Interviewer: The target is a J domain-containing protein from Alphaproteobacteria: MGKRCWNCKDRVSHEEFFCKSCGKIQENVEINEFEIFSIDKKVLIDLDLLEKNYLKLQIVFHPNKFIGLSQREIEASNKYSSKINESYNLLKNYVDRINLILEKSGVSIMNHDKTYKNSELLQDIMEIQEEFMFAEGNQKKIVKERIKKLIDKILFETEVLYKKRDYDQMLNNSIKLSYLNKILN

The starting design is a 70-residue minibinder: MTPEQRAEAREFVAELLRQAAELFARLVEEIRRQPGLSEEQKDRKIAAKEQELIDFADLVTYLFFGQGLQ

A model of the two together, with the target as the first chain:
């Protein structure tokens, strides 16, 4: 027994923003961040597809489309527009994307006892920081290019860890990626 | 963040900062030993590296406390 459109009473899924029969915006839509953009829940995602589907949703939820509608419809459109924008920002950023995947897997940064006691993470951060601090001029540019390549490697490794359900190491990699990303900026 | 988790994060950040300060001290010694640089040039290089240490301190504090301290 599925959900029904509030306007025309035809069948709608819980994941649909609009009734396919009458076009009316629906309330209480249940859709996660990856489903919004029709993207598989993975560490490595198709960023071109994310951008394309985000643009389509921006057109669909443009404020001009809702002028003159009921307050109920306007409130729903604003709620979904906000969720779409928040979800896009989370998925665009690989650190936020990994943290989102971890959260959906029942892992939070607050259960990070092994990481805080794990000298390997501390050593990895300090090795990079030393190389960065001792680099000057053109050497700094070379270090930053190496960091870009290291980020790609860590992202690939993190996808492998996700398949193995090694969430502790995924969280450690998320911390490393946050650090590396900040150095490049 | 529980009080215990906050204390553990503080210890980890403190250790990172201690090791970063040791790296900075080594780098200052290397800069002071560089031939062919004036004392003014050495001072400018040291000041730039000091700023990098401050940036690192800000970064690690944010990574471990920014969501819990704001």
């Amino acid at each position: 027994m599925g959900k029904r459109c509030w306007n025309c009473k035809d069948r709608v899924s819980h994941e649909e923003f609009f009734c396919k029969s009458c076009g009316k915006i629906q309330e209480n839509v249940e859709i996660n961040e990856f489903e919004i953009f029709s993207i598989d829940k993975k560490v490595l995602i198709d960023l071109d597809l994310l951008e394309k589907n985000y643009l389509k949703l921006q057109i669909v939820f443009h404020p001009n489309k809702f002028i003159g509608l009921s307050q109920r419809e306007i409130e729903a459109s604003n709620k979904y527009s906000s969720k779409i924008n928040e979800s896009y920002n989370l998925l665009k950023n690989y650190v936020d994307r990994i943290n989102l995947i971890l959260e959906k897997s029942g892992v939070s940064i607050m259960n990070h006892d092994k990481t805080y006691k794990n000298s390997e993470l501390l050593q990895d951060i300090m090795e990079i920081q030393e190389e960065f601090m001792f680099a000057e001029g053109n050497q700094k540019k070379i270090v930053k290019e190496r960091i870009k390549k290291l980020i790609d490697k860590i992202l690939f490794e993190t996808e492998v860890l996700y398949k193995k359900r090694d969430y502790d190491q995924m969280l450690n990699n998320s911390i490393k990626l946050s650090y590396l990303n900040k150095i490049l900026n | 963040m529980t009080p215990e988790q906050r204390a553990e994060a503080r210890e980890f950040v403190a250790e990172l900062l201690r090791q970063a300060a040791e790296l900075f001290a080594r780098l200052v010694e290397e800069i002071r030993r560089q031939p062919g640089l004036s004392e003014e040039q050495k001072d400018r290089k040291i000041a730039a590296k000091e700023q990098e240490l401050i940036d690192f301190a800000d970064l690690v504090t944010y990574l471990f406390f920014g969501q819990g301290l704001q």

How does it sit?

Designer: Its two helices lie against a largely hydrophobic, helical surface that includes the target's Leu122, Ile125, Met126, Met133, Phe134 and Tyr179. Salt bridges join binder Arg26 to target Glu130, and binder Lys45 to target Glu136. All structures and binding effects here are computed, with none tested experimentally. Each design modifies the best so far, called the reference.

Interviewer: Tighter or looser predicted binding after R26M and F64S?

Designer: Far looser, with no reliable pose. Methionine cannot keep the salt bridge to target Glu130, and serine lacks the ring that rests on target Tyr116 and Ile175. Either loss could be responsible.

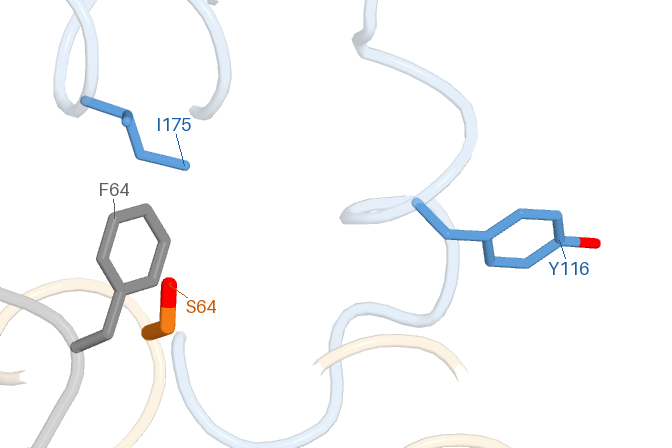
F64S beside target Tyr116 and Ile175, with the old side chain gray, the new one orange and target residues blue. Here and below, any dashes link polar atoms that lie close in one sampled model; the text counts only contacts that most of the models share.

Interviewer: Is predicted binding gained or reduced with L16Y and Q19F?

Designer: Gained. Tyr16 gives up leucine's contacts with target Ile125 and Met126, but keeps Leu122 and hydrogen-bonds to Gln129. Phe19 meets target Met126 as glutamine does, with a more hydrophobic face. The pose shifts too, so neither earns sole credit. This becomes the reference.

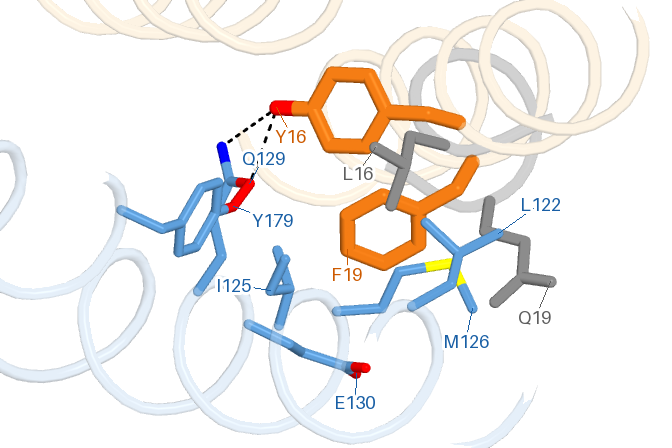
L16Y and Q19F among target Leu122, Ile125, Met126, Gln129, Glu130 and Tyr179.

Interviewer: Is the L17H, E30H variant expected to bind worse?

Designer: No, better, and both carry forward. Position 17 has no lasting target contact either way. His30 replaces glutamate against target Phe134, where a ring may suit better than an acid, though that substitution isn't isolated. Binder Phe64 also gains target Leu121 and Ile125.

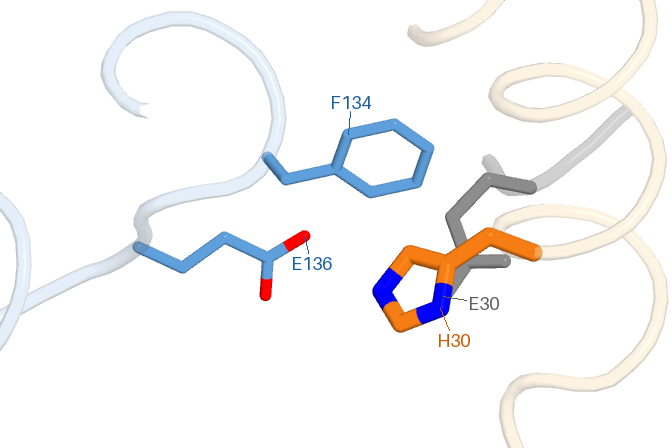
E30H near target Phe134 and Glu136.

Interviewer: Are L27V and F64R likely to make the binder stickier?

Designer: No, likely unchanged. The shorter Val27 keeps target Phe134 but loses Met133. Arg64 leaves the patch of target Tyr116, Leu121, Leu122 and Ile125, only grazing Thr115. The contacts don't explain why this costs so little. The reference stays.

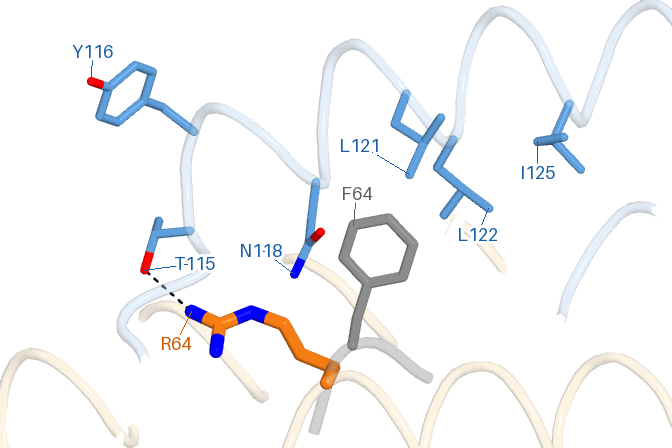
F64R with target Thr115, Tyr116, Asn118, Leu121, Leu122 and Ile125.

Interviewer: Tighter or looser in the models after A9K and F19R?

Designer: Neither, really. Lys9 loses alanine's packing on target Tyr116. In a shifted pose, Arg19 keeps target Met126, adds Leu122 and hydrogen-bonds to Gln123. Its long carbon chain may stand in for the ring. Neither is kept.

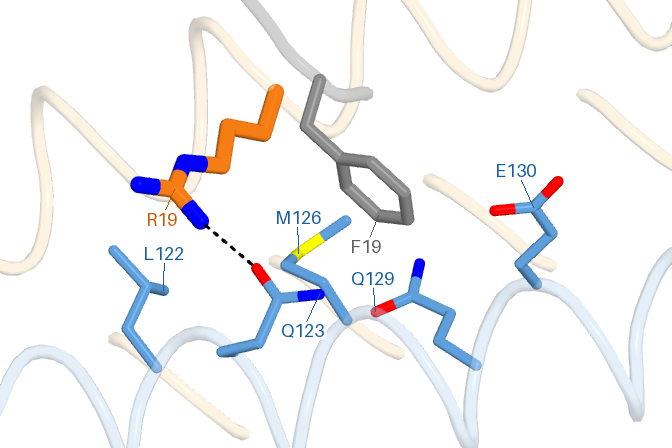
F19R near target Leu122, Gln123, Met126, Gln129 and Glu130.

Interviewer: Is computed binding gained or reduced with Q5H and L23Y?

Designer: Sharply reduced, and no dependable pose emerges. Gln5 only brushes the target, whereas Leu23 sits against target Glu130 and Phe134. Crowding by tyrosine is therefore plausible, though His5 may contribute.

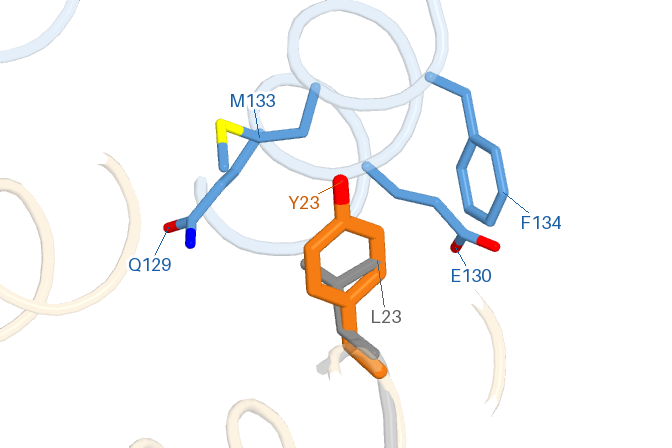
L23Y beside target Gln129, Glu130, Met133 and Phe134.

Interviewer: Is the Q5M, F12K variant predicted to bind worse?

Designer: No, about equally. Met5 turns glancing contacts with target Asp113 and Tyr116 into packing. Lys12 exchanges the ring's spread over target Tyr116, Asn118, Ser119 and Leu122 for a hydrogen bond to Ser119. These may offset each other, and the reference stands.

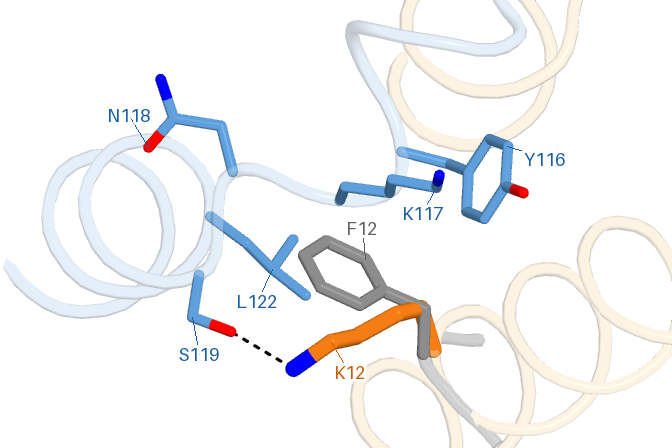
F12K with target Tyr116, Lys117, Asn118, Ser119 and Leu122.

Interviewer: Are F12M and K49T likely to make it stickier?

Designer: No, likely about the same. Met12 retains target Asn118 and Leu122 but drops Tyr116 and Ser119. Thr49 loses lysine's hydrogen bond to the backbone of target Met133, but also removes a positive charge near target Lys140, perhaps compensating. Neither carries forward.

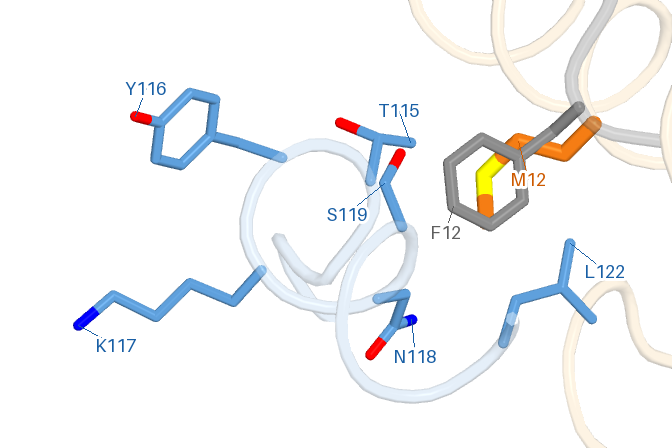
F12M alongside target Thr115 through Ser119 and Leu122.

Interviewer: Tighter or looser predicted binding after E15L and L53T?

Designer: Neither, so the reference holds. Leu15 has less contact with target Leu122 than glutamate does, and Thr53 hardly reaches target Met133, which leucine packs against. Both contacts appear dispensable in this pairing.

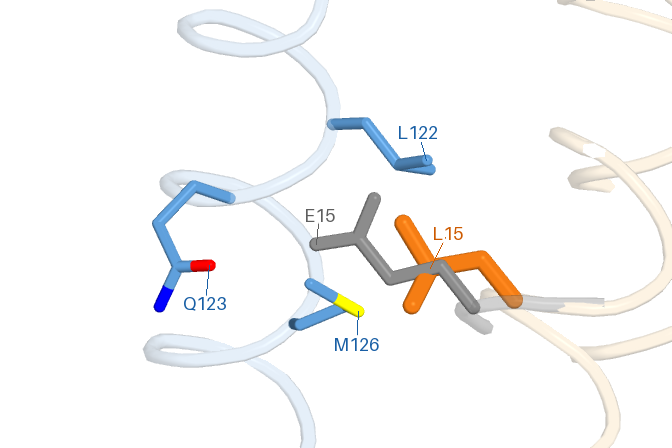
E15L near target Leu122, Gln123 and Met126.

Interviewer: Is modelled binding gained or reduced with R26K and K49A?

Designer: Reduced. Lys26 preserves the salt bridge to target Glu130 and adds Phe134, while Ala49 loses the backbone hydrogen bond to target Met133. Since the Thr49 design tolerates that loss, arginine's broader charged group may matter, as may packing lost at binder Phe56 and Phe64.

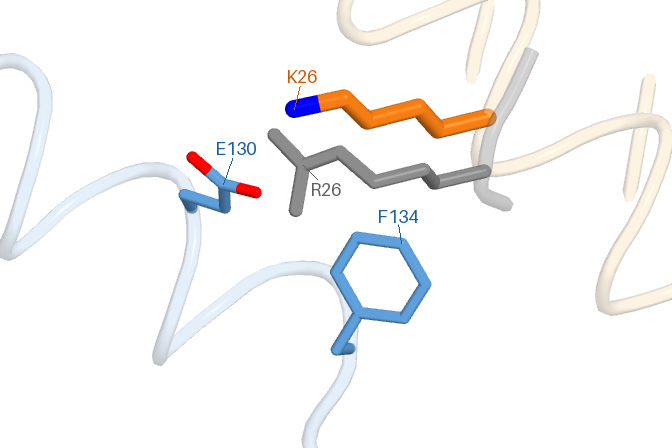
R26K beside target Glu130 and Phe134.

Interviewer: Is the L23F, K49P variant expected to bind worse?

Designer: Yes, much worse, without a credible pose. Another ring replaces Leu23 against target Glu130 and Phe134, again suggesting limited room. But proline removes Lys49's hydrogen bond and could disrupt the binder's second helix, so the cause is unsettled.

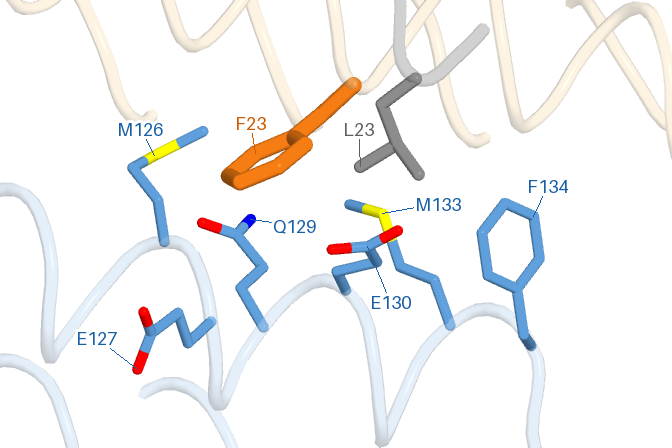
L23F among target Met126, Glu127, Gln129, Glu130, Met133 and Phe134.

Interviewer: Are L53M and L63F likely to make it stickier?

Designer: No, likely less sticky. Met53 meets target Met133 just as leucine does. Phe63 keeps target Ile175 and Ser178 but loses Tyr179, so the rigid ring may fit less well than leucine.

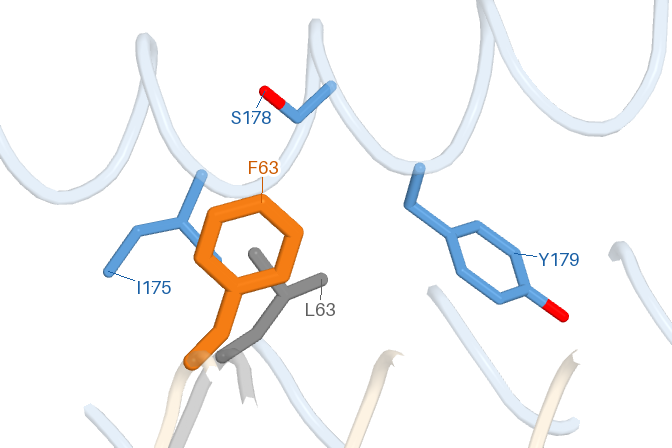
L63F with target Ile175, Ser178 and Tyr179.

Interviewer: Tighter or looser by prediction after F56L and L59Y?

Designer: Neither, really. Leu56 keeps target Gln129 and gains Lys182, but loses Met133, Tyr179 and Ile183. Tyr59 also leaves target Tyr179, keeping Lys182 and hydrogen-bonding to the backbone of Ser178. That bond and repacking along the binder's first helix may compensate. The reference remains.

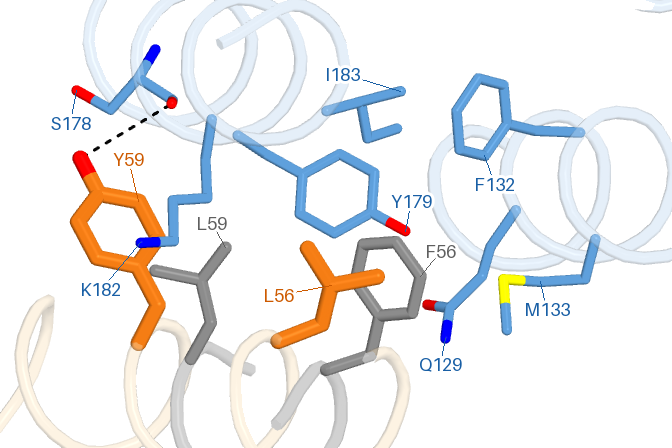
F56L and L59Y among target Gln129, Phe132, Met133, Ser178, Tyr179, Lys182 and Ile183.

Interviewer: Is predicted binding gained or reduced with F12L, R26I and L53V?

Designer: Greatly reduced. Leu12 keeps only target Ser119 and Leu122, Val53 still meets target Met133, and Ile26 trades the Glu130 salt bridge for packing on target Phe134. Other designs tolerate lost contacts at 12 and 53, making the missing bridge the leading suspect.

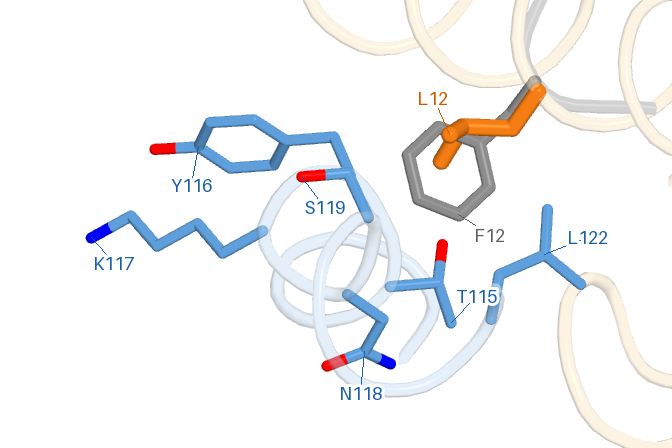
F12L alongside target Thr115 through Ser119 and Leu122.

Interviewer: Is the Y16L, A21S, Q41E variant predicted to bind worse?

Designer: No, better, and it becomes the reference. The restored Leu16 just grazes target Leu122, giving up Met126 and the Gln129 hydrogen bond. Positions 21 and 41 have no persistent target contact before or after. Binder Phe56 gains target Ile125 and Phe64 gains Ile175, but other packing disappears, so contacts don't readily explain the gain.

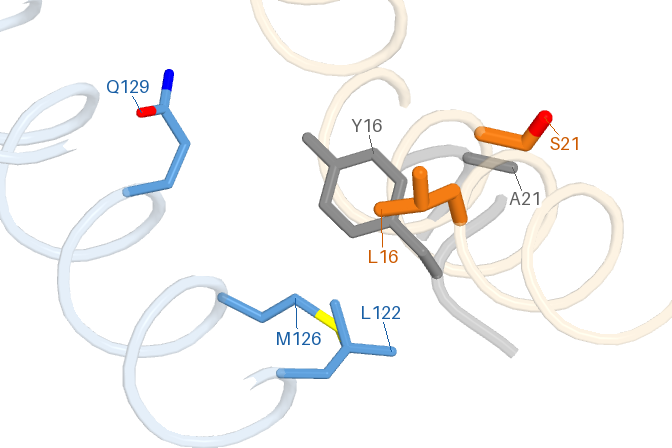
Y16L and A21S, with target Leu122, Met126 and Gln129.

Interviewer: Are E8V, L27E and Q34M likely to make it stickier?

Designer: No, likely far less sticky, with no convincing pose. Glu27 puts a charge where leucine covers target Met133 and Phe134, probably at a cost. Met34 also forfeits glutamine's hydrogen bond to target Glu136, while Val8 replaces only a faint contact with target Lys117.

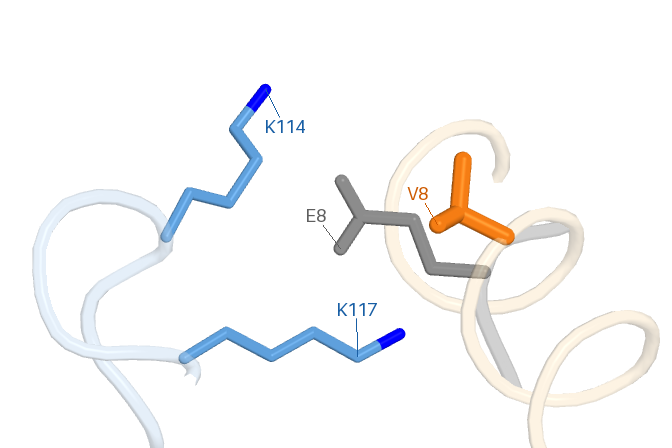
E8V near target Lys114 and Lys117, with the variant laid onto the earlier design's pose.

Interviewer: Tighter or looser computed binding after E15L and F19M?

Designer: Neither. Leu15 now packs against target Leu122, which glutamate only skims. Flexible Met19 keeps target Met126 and adds Leu122 and Gln123. Losses elsewhere, including binder Gln34's hydrogen bond, may cancel these gains. The reference stays.

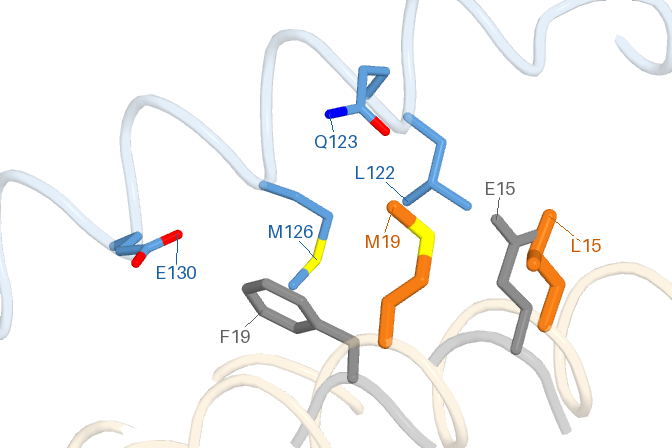
F19M and E15L near target Leu122, Gln123, Met126 and Glu130.

Interviewer: Is predicted binding gained or reduced with E4K, L27I and F64A?

Designer: Reduced a great deal. Position 4 stays clear of the target, and Ile27 retains target Met133 and Phe134. Ala64 abandons target Leu121, Leu122, Ile125 and Ile175, just brushing Lys114. Both the serine and alanine designs fare badly while the arginine design holds, so size may matter at 64, though no design isolates it.

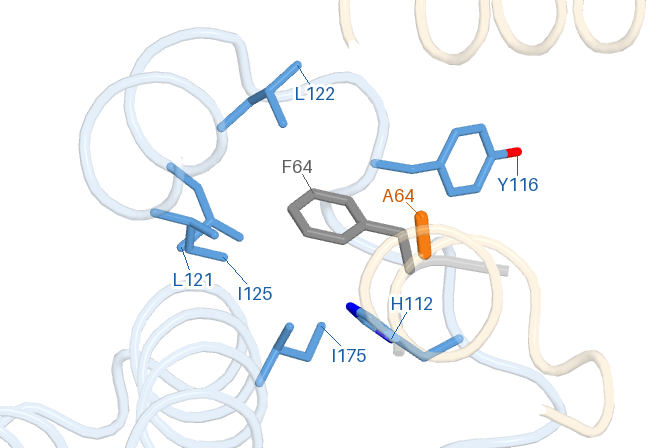
F64A with target His112, Tyr116, Leu121, Leu122, Ile125 and Ile175.

Interviewer: Which design is best overall?

Designer: The one combining L17H, Q19F, A21S, E30H and Q41E, with position 16 back to leucine. It has a confidently modelled interface and is predicted to bind far better than the start.

Its sequence is: MTPEQRAEAREFVAELHRFASELFARLVEHIRRQPGLSEEEKDRKIAAKEQELIDFADLVTYLFFGQGLQ

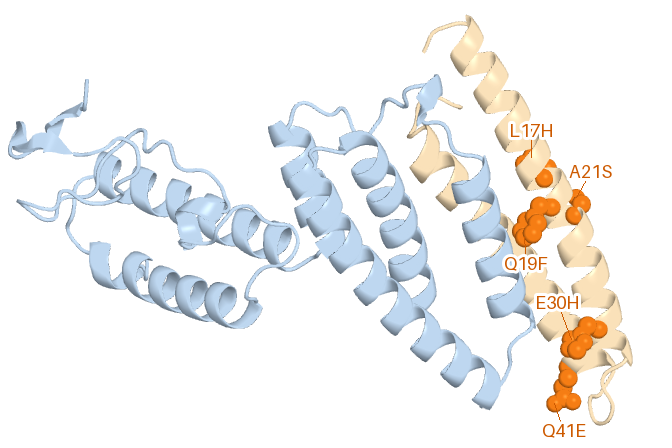
The final complex, with the target pale blue, the binder pale orange and side chains differing from the start as orange spheres.

Interviewer: What does this target want from a binder?

Designer: The predictions favor hydrophobic coverage bordered by polar contacts. On the binder's first helix, Phe19 covers target Met126, while Leu23, Leu27 and His30 gather around target Phe134. Arg26 pairs with target Glu130, and every design replacing it fares worse. Binder Gln34 and Lys45 engage target Glu136.

On the second helix, Leu53 meets target Met133, Phe56, Leu59 and Leu63 surround target Tyr179, and Phe64 covers target Leu121, Leu122, Ile125 and Ile175. Binder positions 12, 15 and 19 accept varied side chains in some combinations, including methionine or arginine at 19.

The predictions argue against rings at 23 or 63, an acid at 27, proline at 49 and very small residues at 64. Because substitutions always come in groups, each of these preferences remains an inference.